Student: The target is a DCC1-like thiol-disulfide oxidoreductase family protein from Ottowia thiooxydans, possibly just one domain of it.

Its sequence: MKDVTIKFPLTLYYDASCRFCNAEMTNLMLRNTEGRLRFINCADSGFIGGPAPREALMRAIHGVDAQ

The starting minibinder, 91 residues long: SKKEIAKDDLEFIESTASMFIGDEELKKSFIKIAESFFSRIAKGEEVTTEEVEEEFSKLFKESGNDDESVLSGFIALVAIFLMLIEEIQNQ

Where is the site?

Tutor: It spans the target's N-terminal stretch, a helical face around E24, L28 and R31, and the segment from I61 to G63. Binder helices 1, 3 and 4 cover it. All structures and outcomes here are computed, not measured. Each candidate is compared with the parent, the best design so far.

Student: Is the binder swap S69D likely to hurt the interaction?

Tutor: No, it probably stays about the same. On helix 4, serine and aspartate both hydrogen-bond to the target's H62 and rest against it, so either small polar side chain seems adequate. The parent keeps serine.

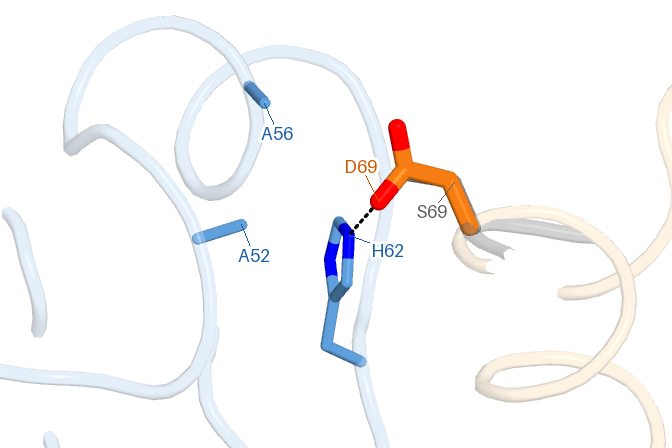
S69D near target A52, A56 and H62, with the old side chain gray, the new one orange and target residues blue. In every panel, a dashed line is a polar contact in that particular model; a bond that most other predictions lack is treated as absent in the text.

Student: Is E53N likely to be harmful to binding?

Tutor: Yes, likely harmful. From helix 3, E53 lies against target V4 and T5 and hydrogen-bonds to the backbone of I6. Asparagine keeps only the T5 contact, probably because it is too short. The swap is dropped.

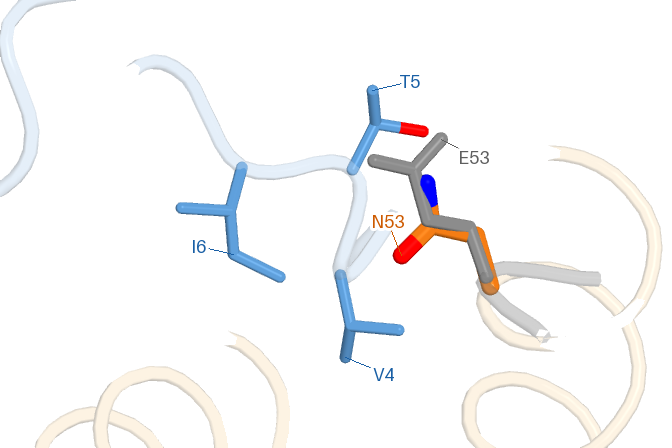
E53N with target V4, T5 and I6.

Student: Does K61Q disrupt association with the target?

Tutor: No, predicted association is essentially unaffected. The helix 3 lysine touches target M1 and forms a salt bridge with D3, while glutamine only grazes that end of the chain. The charge pair appears dispensable, though the parent retains it.

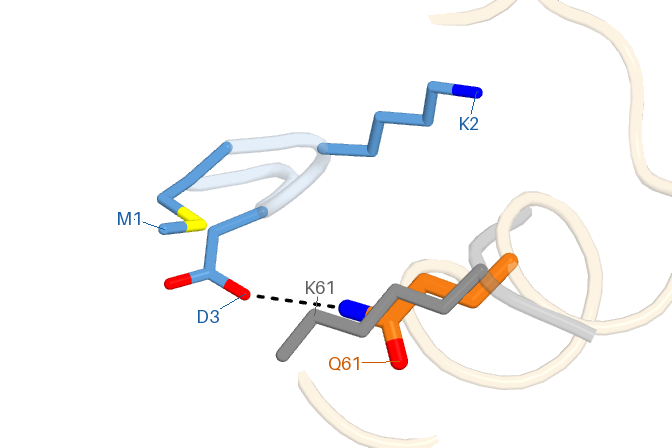
K61Q with target M1, K2 and D3.

Student: Would you expect M19L to hurt the interaction?

Tutor: No, it should help greatly. On helix 1, methionine contacts target E24, M25 and I61. Leucine trades M25 for the target's F20 and C21, and its backbone now hydrogen-bonds to that of I61. The shorter, branched side chain may let the helix settle more snugly. This candidate becomes the parent.

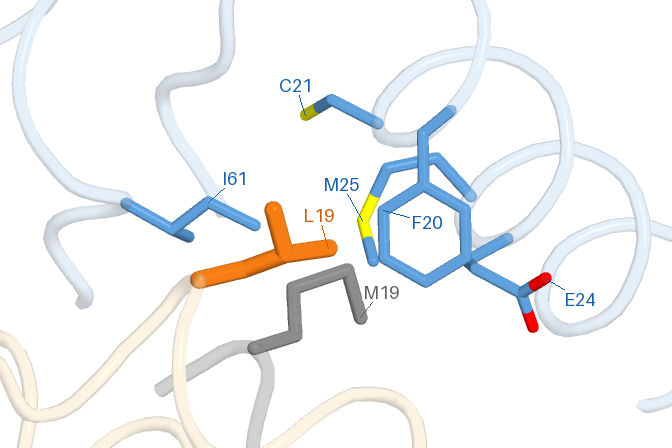
M19L with target F20, C21, E24, M25 and I61.

Student: Is L82Y likely to harm binding?

Tutor: Yes, likely very harmful. Both residues reach target I6 from helix 4, but with tyrosine, I6 loses the binder's I75 and A79 and meets T49, V52 and E53 instead. The bulky ring seems to displace I6 from its hydrophobic seat, so leucine stays.

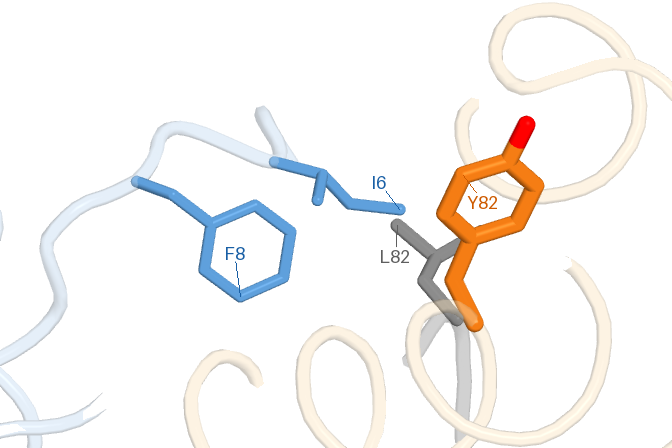
L82Y with target I6 and F8.

Student: Does E53L/S72N disrupt association?

Tutor: Yes, severely in the prediction. L53 touches target I6 but cannot hydrogen-bond to it as glutamate does. On helix 4, N72 keeps the contact with target H62 and the backbone pairing with G63, but lacks serine's additional bond to G63. The blame cannot be divided, and neither swap is kept.

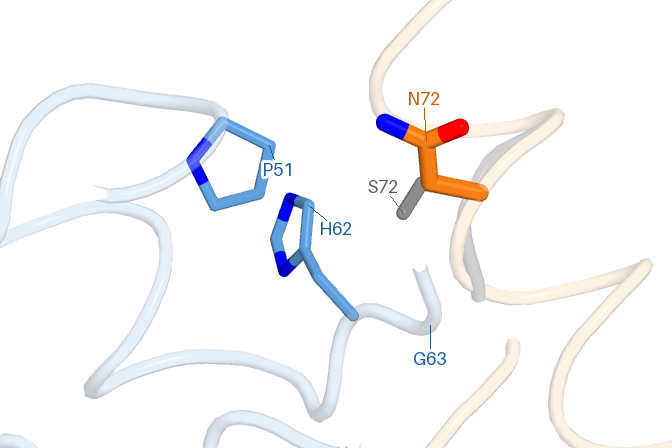
S72N with target P51, H62 and G63.

Student: Could you tell me whether A76L is likely to hurt the interaction?

Tutor: Yes, it likely hurts a lot. This helix 4 alanine sits just short of target L10, L12, H62 and G63. Leucine presses on I61, H62 and G63, while the binder's L19 loses target C21 and its backbone bond to I61. The larger side chain probably acts as a wedge, and alanine remains.

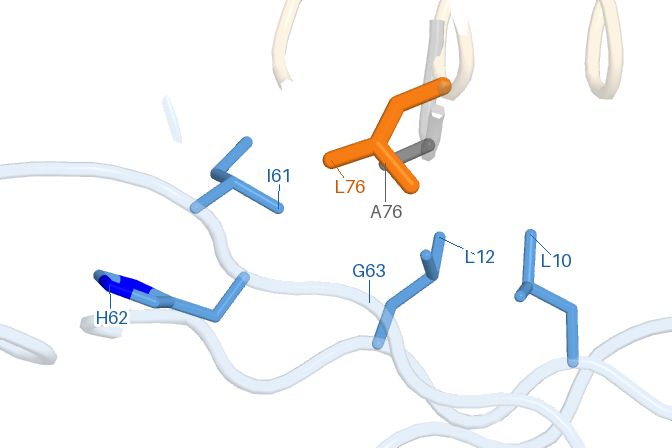
A76L with target L10, L12, I61, H62 and G63.

Student: Is S57F likely to be harmful to binding?

Tutor: Yes, likely harmful. S57 on helix 3 touches target D3 and V4 and hydrogen-bonds to the V4 backbone. Phenylalanine lies against V4 and I6 without that bond, and the binder's L19 loses its backbone bond too. Nonpolar contact seems a poor substitute here, so the parent is unchanged.

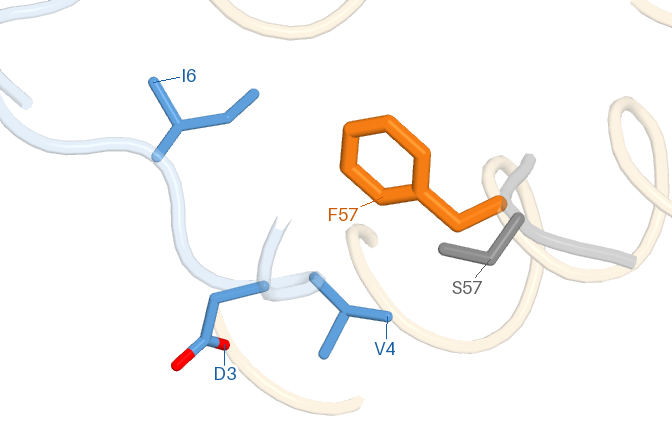
S57F with target D3, V4 and I6.

Student: Does F12H/E53D disrupt association?

Tutor: Yes, it is predicted to. On helix 1, F12 covers target E24 and L28, whereas histidine hydrogen-bonds to E24 and leaves L28. The short D53 hardly reaches target V4 and T5 and loses the bond to I6. Either change could be responsible, and both are discarded.

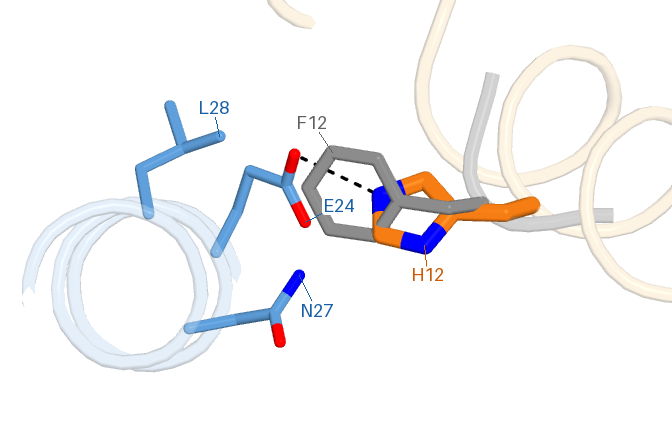
F12H with target E24, N27 and L28.

Student: Should K61R/A79I hurt the interaction?

Tutor: Yes, it likely hurts badly. In the parent, K61 pairs with target D3, and A79 on helix 4 nestles among target I6, F8 and L10. The candidate has no reliable modelled pose, so its contacts cannot be read. Crowding by isoleucine is plausible, but neither swap is tested alone. The parent stands.

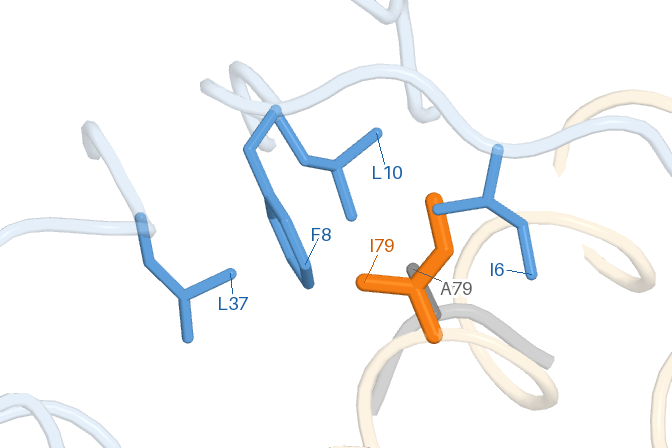
A79I with target I6, F8, L10 and L37.

Student: Is G73F likely to harm binding?

Tutor: Yes, likely very harmful. The helix 4 glycine only skims target I61. Phenylalanine adds contacts with A60, I61 and H62, but the binder's L19 loses its backbone bond, and its F12 and T16 stop packing against target E24. The ring may push helix 1 out of place, so glycine stays.

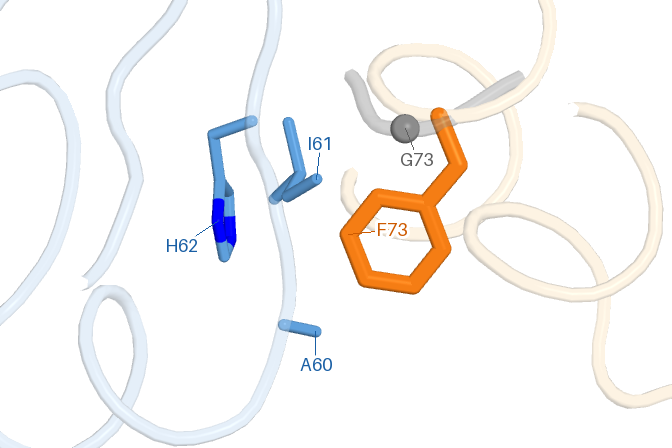
G73F with target A60, I61 and H62.

Student: Does S72A disrupt association?

Tutor: No, predicted association improves. Alanine gives up serine's extra hydrogen bond to target G63 but keeps the backbone pairing and the contact with H62. Nearby, the binder's I75 picks up target L10. Alanine favors helices and has no hydroxyl to bury, which may outweigh the lost bond. This is the new parent.

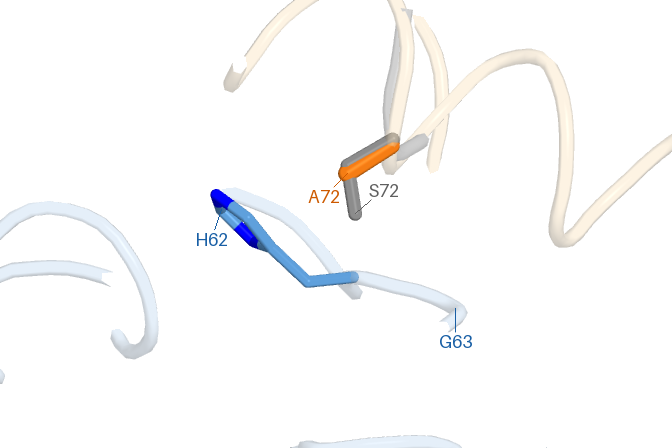
S72A with target H62 and G63.

Student: Is S69H/A72T likely to hurt the interaction?

Tutor: Yes, it likely hurts a great deal. H69 still hydrogen-bonds to target H62 but no longer rests on it. T72 touches H62 yet loses the backbone pairing with G63, and the binder's L19 loses its own with I61. Extra bulk may hold this segment away, though either swap could be the cause. Neither is retained.

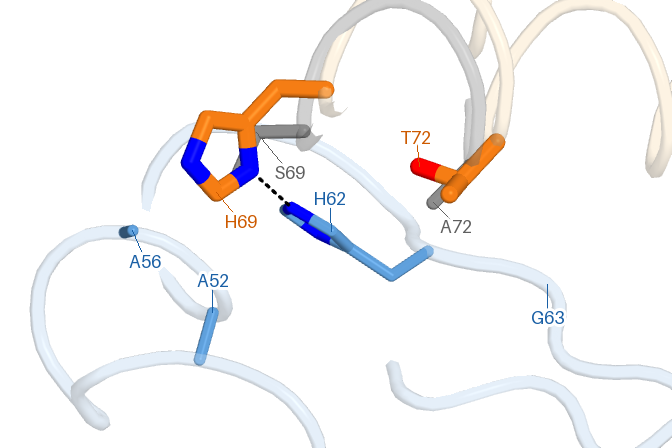
S69H/A72T with target A52, A56, H62 and G63.

Student: Is E87D likely to be harmful to binding?

Tutor: Yes, likely very harmful. E87 on helix 4 only brushes target R31, while aspartate forms a salt bridge with R36. Farther off, the binder's F12 shifts from target E24 to R31, and L19 loses its backbone bond. The pose may be shifting, but the contacts don't fully explain so large a drop. Glutamate stays.

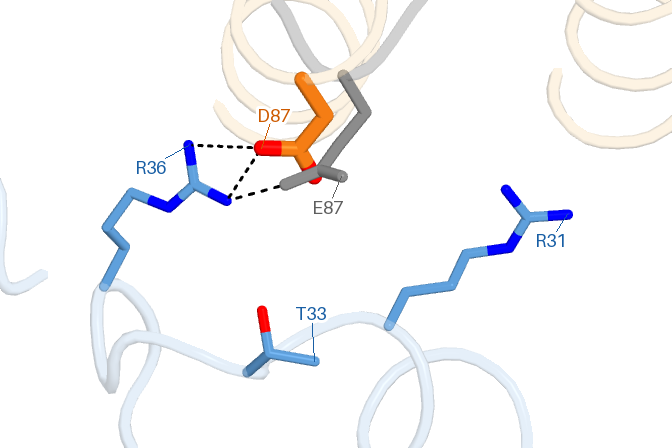
E87D with target R31, T33 and R36.

Student: Does F12M disrupt association?

Tutor: Yes, in the prediction it does. Phenylalanine lies across target E24 and L28, whereas methionine scarcely reaches L28 and R31. Histidine also loses L28, which suggests that this patch suits a broad, nonpolar ring. The parent keeps F12.

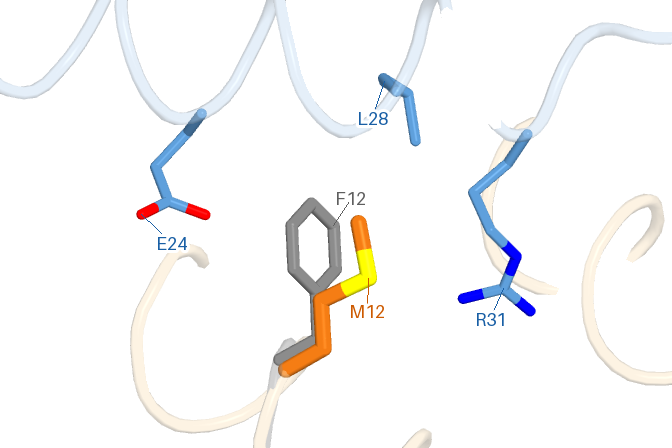
F12M with target E24, L28 and R31.

Student: Would G22L/L84F be expected to hurt the interaction?

Tutor: No, it should actually help. G22, in the loop after helix 1, has no lasting target contact, while leucine reaches target A60. On helix 4, L84 only grazes target R31, while phenylalanine lies against both L28 and R31. Both seem to cover spare surface, though their shares of the gain are unknown. Both are kept.

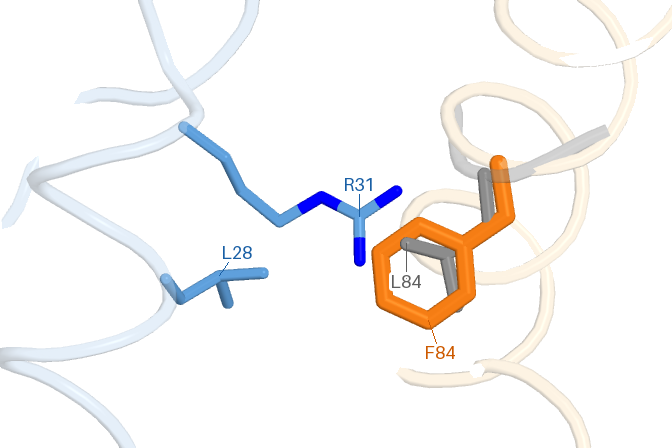
L84F with target L28 and R31.

Student: Which design comes out best overall?

Tutor: That last candidate, carrying M19L/G22L/S72A/L84F. Its modelled interface is confident, and it is predicted to bind far better than the starting design.

Its sequence: SKKEIAKDDLEFIESTASLFILDEELKKSFIKIAESFFSRIAKGEEVTTEEVEEEFSKLFKESGNDDESVLAGFIALVAIFLMFIEEIQNQ

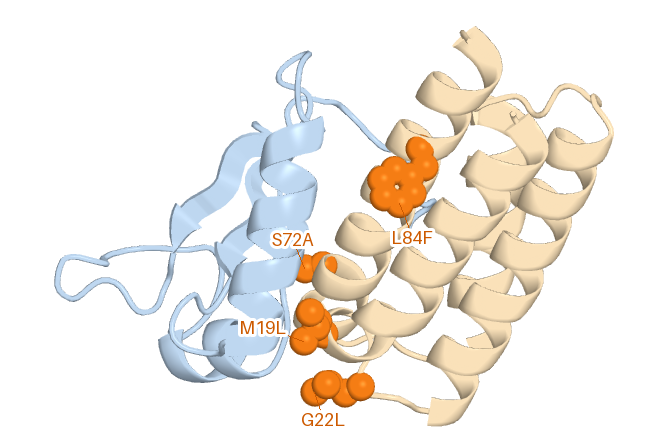
The final complex, with the target pale blue, the binder pale orange and side chains that differ from the start as orange spheres.

Student: So what does this target want from a binder?

Tutor: The predictions favor leucine at binder position 19, against target F20, C21 and I61, and phenylalanine at 12, over L28. L22 and F84, favored as a pair, extend that nonpolar cover. Helix 4 does best with alanine at 72, preserving the backbone pairing with target G63, a small polar residue at 69, and leucine rather than tyrosine at 82.

Along the target's N-terminal stretch, they favor the binder's E53 and S57, which hydrogen-bond to its backbone, while the charge at 61 seems optional. At the rim, the binder's D9 and E87 pair with target R31, and E86 with R36, and shortening E87 is strongly disfavored.

They argue against bulk at binder positions 73 and 76, and possibly 79. Added contacts appear to help where there is room, but not where they cost the backbone bond between the binder's L19 and the target's I61.